# Fitting a nanobody to the helices of a bacteriocin immunity protein

A helical surface that mixes exposed leucines and tyrosines with acidic and basic side chains poses a double problem: a binder must cover the nonpolar groups without leaving charges buried and unpaired. Here that surface belonged to a bacteriocin immunity protein from Ligilactobacillus murinus, and the binder was a nanobody.

Target sequence: MLTVKKDDVLLLLKSFKYSLEADGFSNSDLNFIDIASEKIKNNYTIRTEVNVVYQNFFTLNLIEKKSLSKETKELLYQLKKISNSGSIWTKINDLMTTNTWLGR

Starting nanobody: EVQLVESGGGVVQPGGSLRLSCAASGSISSSYIMAWYRQAPGKQRELVALITSGGISDSADSVKGRFTISRVNAKDTVYLQMNSLRPEDTALYYCYMLQFLRGGSASYWGQGTLVTVSS

Predicted structure:
Amino acid sequence: MLTVKKDDVLLLLKSFKYSLEADGFSNSDLNFIDIASEKIKNNYTIRTEVNVVYQNFFTLNLIEKKSLSKETKELLYQLKKISNSGSIWTKINDLMTTNTWLGR
Amino acid sequence: EVQLVESGGGVVQPGGSLRLSCAASGSISSSYIMAWYRQAPGKQRELVALITSGGISDSADSVKGRFTISRVNAKDTVYLQMNSLRPEDTALYYCYMLQFLRGGSASYWGQGTLVTVSS
Repeated sequence: MLTVKKDDVLLLLKSFKYSLEADGFSNSDLNFIDIASEKIKNNYTIRTEVNVVYQNFFTLNLIEKKSLSKETKELLYQLKKISNSGSIWTKINDLMTTNTWLGR
Repeated sequence: EVQLVESGGGVVQPGGSLRLSCAASGSISSSYIMAWYRQAPGKQRELVALITSGGISDSADSVKGRFTISRVNAKDTVYLQMNSLRPEDTALYYCYMLQFLRGGSASYWGQGTLVTVSS
């Protein structure tokens, strides 16, 4: 089983931003990706920050309703896998982790 | 497993050009990101450019307009065209690949190729 590395997540996030720009999203609407990347560089929890990116993008896409390229869909899937670590927990257990992707 | 082999580094005058290449071999997935990083003495490693297997590419702000990453007909070989080189571009340049697999992902570093920009 392969672990989630900081450098891999940062590269994934940068690639996702570029792919969204190619799909026609404005750079100014994508700042949430840069913010998450900076937090990860400063040792904030990777899963938490990727989840923030996924949720912000979901909200943005509800508004913009752009057609996503195959490449953007692939990158989004990879981000979803990271953010969904622990998603089977109940509402009460959402704040508890038995394991993190970062440690497994 | 994947092996990355860089080539094309060397000594060049300011304002000159150089083209780096990175050949990937081994068990390469259909979905991946390849990138160039660089590390100058005493500095942190920084992303220079990336290209995805789906064709999305760009360069970091520090080199935008001067460096271009590309992939040609040989799908798993990438190039970094470096133009208008400056002394501050002097660094060890590394090829990196992040590939996506059914059970996760895997990443690999090349050994690096030295670029020296000096008169």

All structures and binding effects were computed and would need confirming by experiment. Numbering is sequential along each chain, rather than by an antibody scheme. Each variant was compared with the template, the best design up to that point. Changed residues always belong to the binder, and the partners they touch belong to the target.

## Around Glu71 and the leucine patch

The first variant was T52K + S59F, in CDR2. Thr52 had hydrogen-bonded to the target's Glu71, while Ser59 only grazed Tyr18. Predicted binding after these changes was much weaker, and no reliable complex emerged. Lysine could complement glutamate in charge, but may have been too long for a place held by threonine.

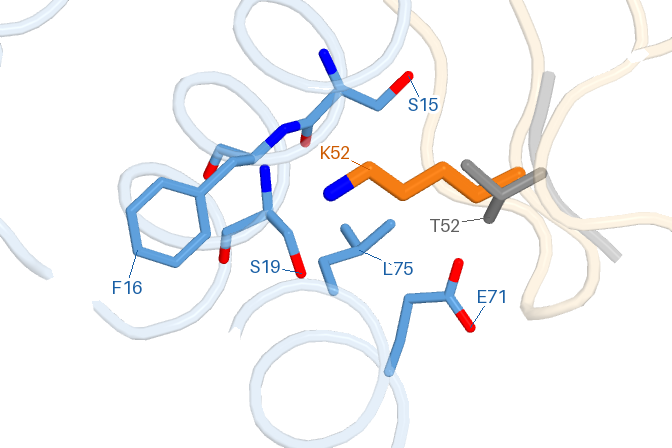
T52K overlaid on the template's pose near Ser19, Glu71 and Leu75, with the old side chain gray, the new one orange and target residues blue. In every panel, a dashed line is a polar contact in that particular model; the text goes by what most predictions agree on, which may be fewer bonds.

S31G + F100G removed a CDR1 hydroxyl bonded to Glu74 and a CDR3 ring resting on Leu12 and Gln78. The binder ranked far below the template in predicted binding, with its placement uncertain. Glycines probably left gaps and loosened the loops.

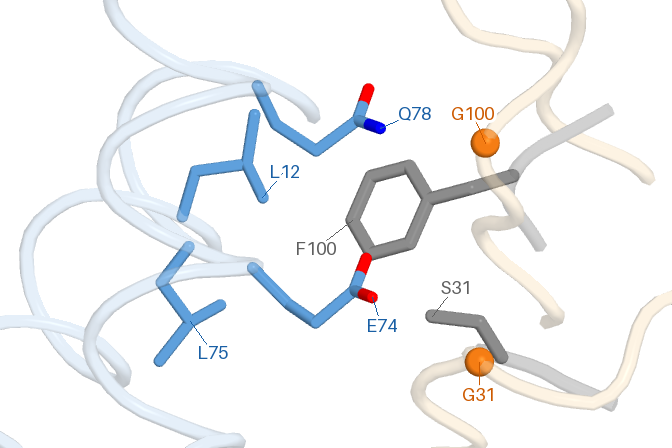
S31G + F100G beside the target's Leu12, Glu74, Leu75 and Gln78.

F100S + S107G replaced the same ring, along with a serine hydrogen-bonded to Lys5 and Asp8. This variant was predicted to bind far less avidly and could not be positioned reliably. Lost nonpolar cover and lost hydrogen bonds may both have contributed.

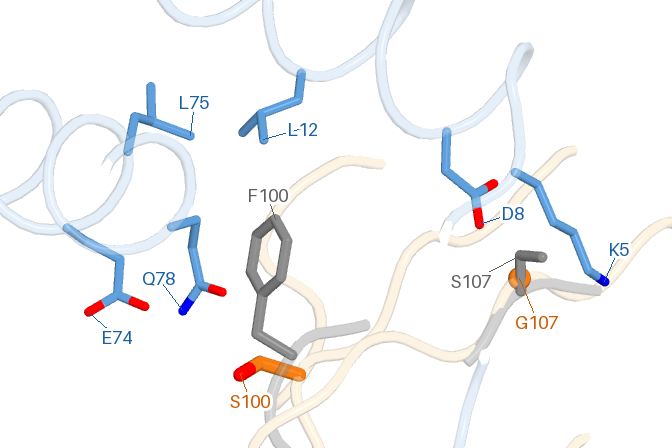
F100S + S107G overlaid on the template's pose near Lys5, Asp8, Leu12 and Gln78.

L50V + S105A shortened a leucine lying across Leu11, Lys14, Ser15 and Tyr18, and altered a serine that merely brushed Leu2. Introducing the pair was expected to weaken binding greatly, and the modelled arrangement was doubtful. Leu50's broader contact made it the likelier loss.

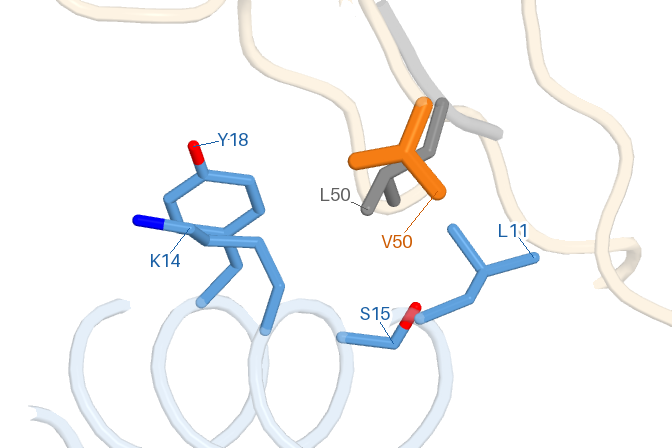
L50V beside the target's Leu11, Lys14, Ser15 and Tyr18.

## The Asp8 region and the central contacts

Y96F + F100N removed the hydroxyl that bonded Tyr96 to Asp8, leaving its ring, which had touched Leu11, and made position 100 polar. Computed binding was much weaker, without a dependable structure. Asp8 may have lacked a partner, and asparagine was probably poor cover for Leu12.

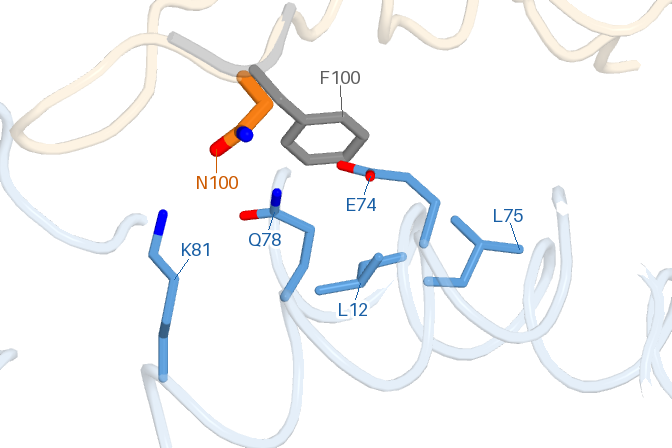
F100N overlaid on the template's pose near Leu12, Leu75 and Gln78.

Y96K + F100L revisited that tyrosine on Asp8 and Leu11 and that phenylalanine on Leu12 and Gln78. The binder ranked above the template in predicted binding and replaced it. Lys96 formed a salt bridge with Asp8, hydrogen-bonded to the Asp7 backbone and still touched Leu11. Leu100 kept Gln78, the binder's Leu98 gained Leu11 and Leu12, and its Leu101 backbone bonded to Gln78, although Ser107 lost Lys5. Lysine plausibly suited this spot by combining a charged tip with a nonpolar stem, but the credit could not be divided between the changes.

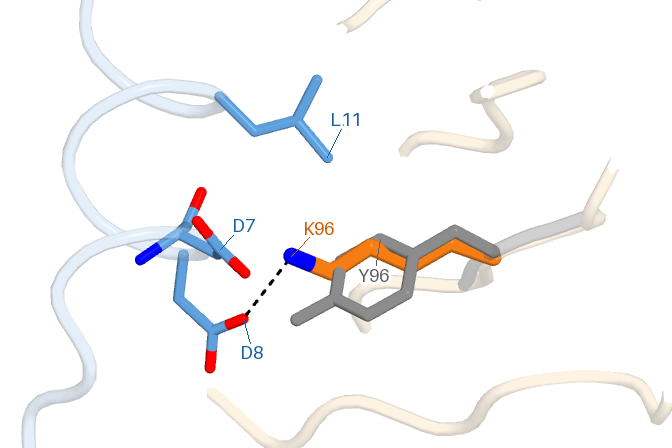
Y96K beside the target's Asp7, Asp8 and Leu11.

L50Y + T52Y put rings in place of the leucine on Leu11, Lys14 and Tyr18 and the threonine on Glu71. The variant was predicted to bind much less avidly, and no trustworthy complex was obtained. Crowding was a possible cause.

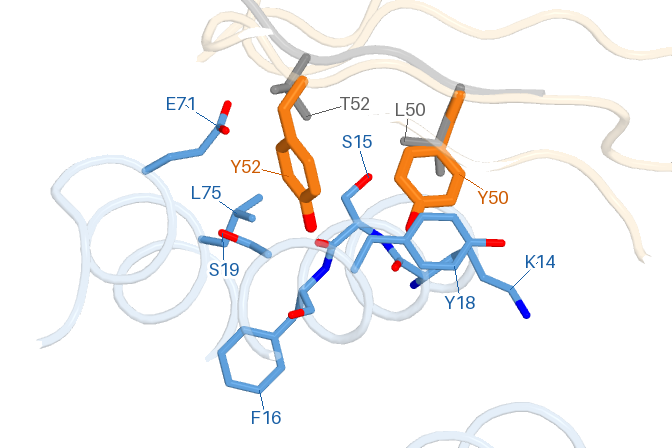
L50Y + T52Y overlaid on the template's pose near Lys14, Ser15, Tyr18 and Glu71.

## Around Tyr18 and the Glu74–Gln78 stretch

S31F + I56L changed a serine that now only skimmed Glu74 and an isoleucine against Tyr18 and Ser19. Introducing them was expected to improve binding, and this variant became the template. Phe31 lay against Lys70, Glu71 and Glu74, presumably using the hydrocarbon parts of those charged side chains. Leu56 extended its contact to Ala22, so either addition could have helped.

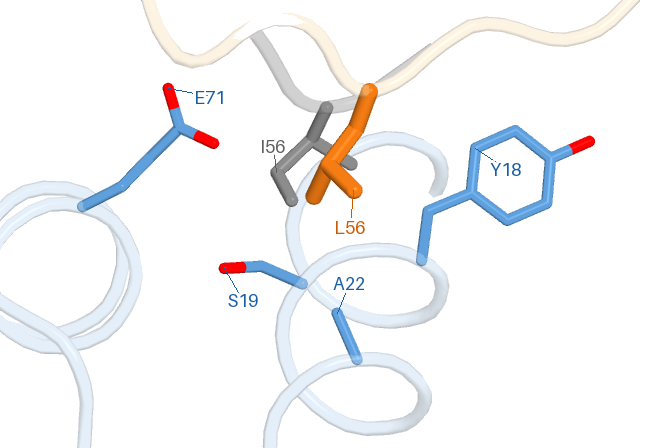
I56L beside the target's Tyr18, Ser19, Ala22 and Glu71.

D58R + L98I reversed a charge beside Tyr18 and reshaped the leucine on Asp8, Leu11 and Leu12. Predicted binding was much weaker. Arg58 still touched Tyr18, but Ile98 missed Leu12. Despite new contacts elsewhere, CDR3 lost backbone hydrogen bonds to Tyr77 and Gln78, suggesting that the loop had shifted.

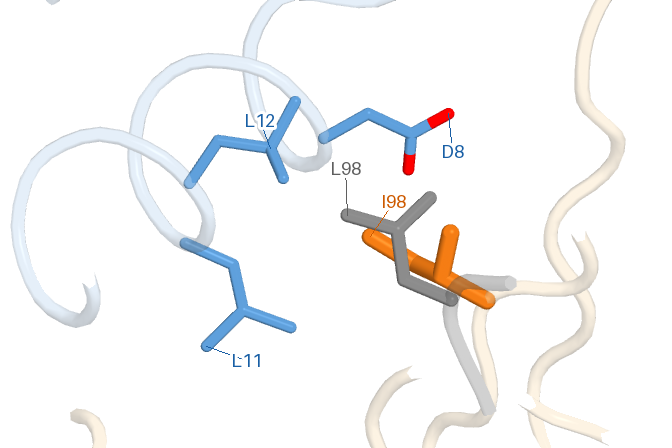
L98I beside the target's Asp8, Leu11 and Leu12.

L100V + R102S shortened a leucine that by now touched Glu74, Leu75 and Gln78, and an arginine that lay on Tyr77 and bonded to it through its backbone. The binder ranked far below the template in predicted binding. Val100 retained only Gln78, and the Ser102 backbone bonded to Lys81 instead. The smaller side chains apparently covered this helix less well.

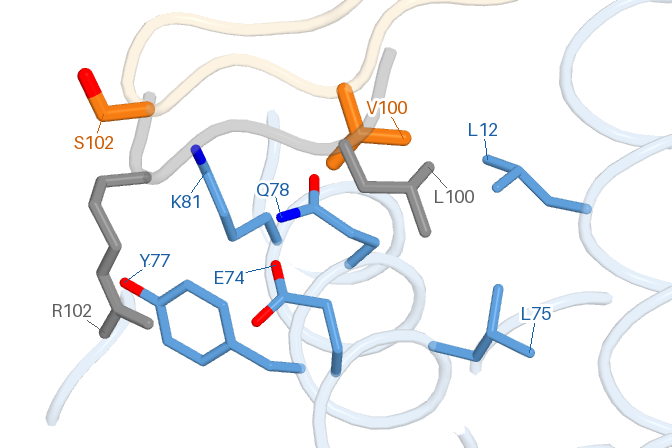
L100V + R102S beside the target's Glu74, Leu75, Tyr77, Gln78 and Lys81.

## The Asp8 and Tyr18 flanks

K96H + L98K replaced the lysine paired with Asp8 and the leucine covering Leu11 and Leu12. This variant was expected to bind far less avidly, and its orientation was unresolved. Histidine, shorter and usually neutral, probably could not sustain the salt bridge, while Lys98 would have brought charge onto nonpolar surface.

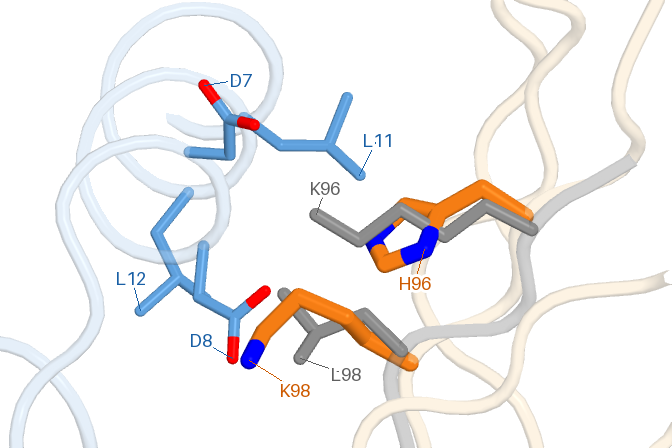
K96H + L98K overlaid on the template's pose near Asp7, Asp8, Leu11 and Leu12.

L56V + K96R trimmed the leucine on Tyr18, Ser19 and Ala22 and exchanged the cation facing Asp8. Introducing the pair was predicted to weaken binding. Arg96 preserved the salt bridge and the Leu11 contact, Val56 lost Ala22, and the binder's Ser105 lost its backbone bond to Gln78. Keeping the charge pair was evidently not enough.

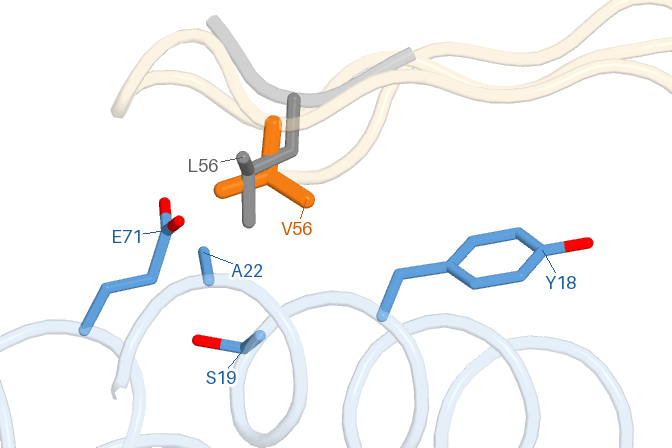
L56V beside the target's Tyr18, Ser19 and Ala22.

D58N + S107I neutralized the aspartate on Tyr18 and replaced the serine hydrogen-bonded to Asp8. Computed binding was much weaker, even though the binder's Arg102 gained a salt bridge with Glu74. Asn58 kept its contact, whereas Ile107 pressed against Asp8 without bonding to it. Shielding a carboxylate with hydrocarbon was the likelier cost.

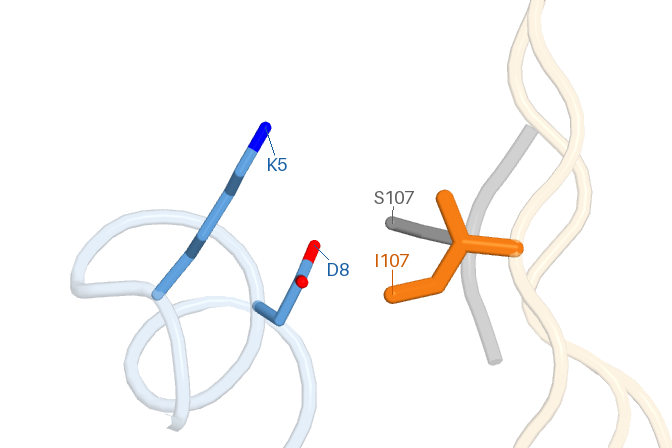
S107I beside the target's Lys5 and Asp8.

## Around Glu71, Tyr18 and Tyr77

L56F + R102V enlarged the leucine on Tyr18, Ser19 and Ala22 and shortened the arginine on Tyr77. The binder ranked far below the template in predicted binding. Phe56 exchanged Tyr18 for Glu71, and Val102 kept the backbone bond but no longer lay against Tyr77. Uncovering these tyrosines may have explained the decline.

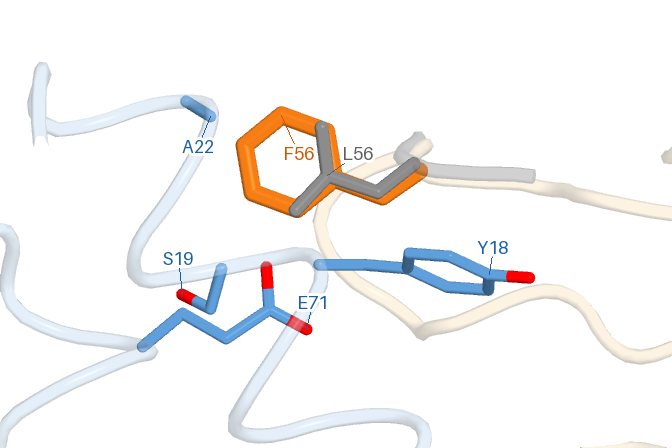
L56F beside the target's Tyr18, Ser19, Ala22 and Glu71.

S53G + G54I altered a serine at the fringe of Glu71 and a glycine whose backbone bonded to it. The variant was predicted to bind less avidly. Both new residues made backbone bonds to Glu71, and Ile54 also rested against it, so the contacts did not explain the result.

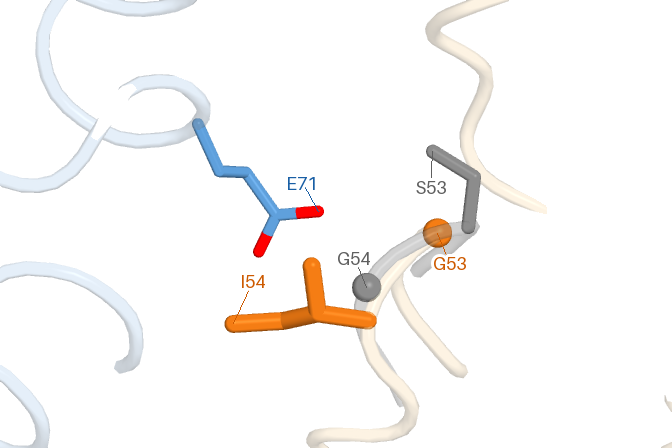
S53G + G54I beside the target's Glu71.

L100V + L101Y changed the leucine on Glu74, Leu75 and Gln78 and its neighbor, whose backbone bonded to Gln78. Introducing both was expected to weaken binding greatly. Tyr101 kept its bond, but Val100 missed Leu75, and the binder's backbone bonds to Glu71 and Tyr77 disappeared. Both Val100 variants had now fared poorly, suggesting that valine lacked the reach.

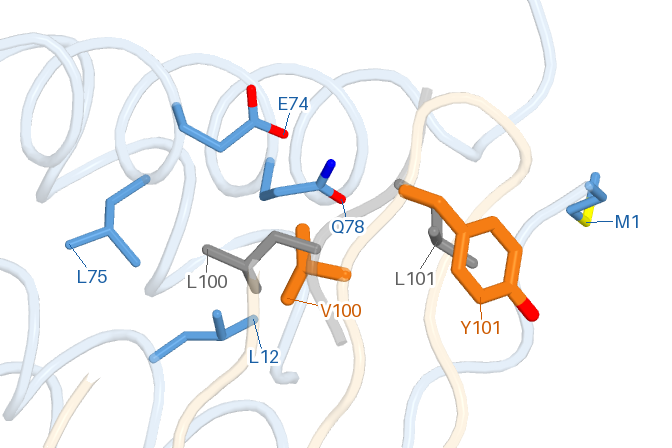
L100V + L101Y beside the target's Leu12, Glu74, Leu75 and Gln78.

L56I + D58N restored isoleucine in place of the leucine on Tyr18, Ser19 and Ala22, and neutralized the aspartate on Tyr18. Predicted binding was stronger, and the changes were kept. Ile56 and Asn58 touched only Tyr18, so added contact was not the explanation. Removing a charge that had lain near the target's Glu21 in the starting design may have eased repulsion. The result also pointed to S107I as the liability in the earlier Asn58 variant, and suggested that touching Ala22 was dispensable.

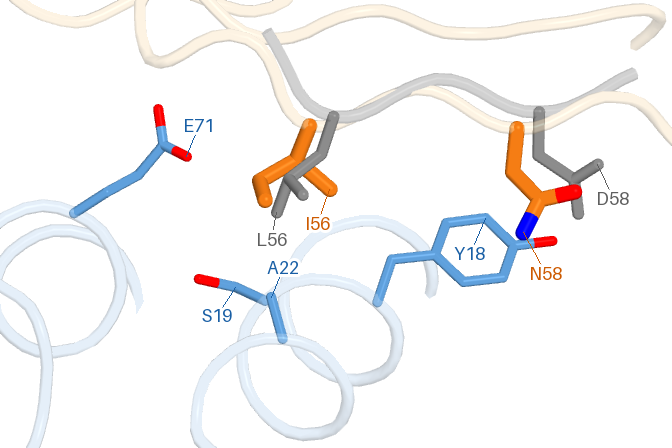
L56I + D58N beside the target's Tyr18, Ser19, Ala22 and Glu71.

## The whole interface

The best design carried S31F + D58N + Y96K + F100L. It was predicted to bind far better than the starting nanobody, with a confidently modelled interface.

Final nanobody: EVQLVESGGGVVQPGGSLRLSCAASGSISSFYIMAWYRQAPGKQRELVALITSGGISNSADSVKGRFTISRVNAKDTVYLQMNSLRPEDTALYYCKMLQLLRGGSASYWGQGTLVTVSS

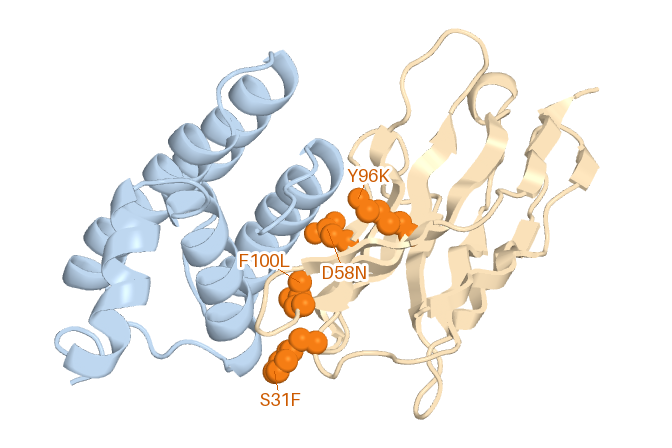
The final complex, with the target pale blue, the binder pale orange and side chains that differ from the start as orange spheres.

Because changes came in pairs, the preference at any one position remained an inference. The predictions favored a nonpolar core, with binder Leu50 and Leu98, supported by Ile33, Ala35 and Leu47, covering the target's Leu11 region, and Leu100 reaching Leu75 and Gln78. At the edges they favored Phe31 against Lys70, Glu71 and Glu74, and Ile56 with neutral Asn58 on Tyr18.

The target's acids were best served in the models by specific partners: Lys96 and the Ser107 hydroxyl for Asp8, and Thr52 and the Gly54 backbone for Glu71. CDR3 backbone bonds to Tyr77 and Gln78 completed the interface. The predictions argued against small or polar residues at 100, a change of size at 50, bulk at 52, charge at 98, shortening Arg102, and removing hydrogen-bond donors beside Asp8.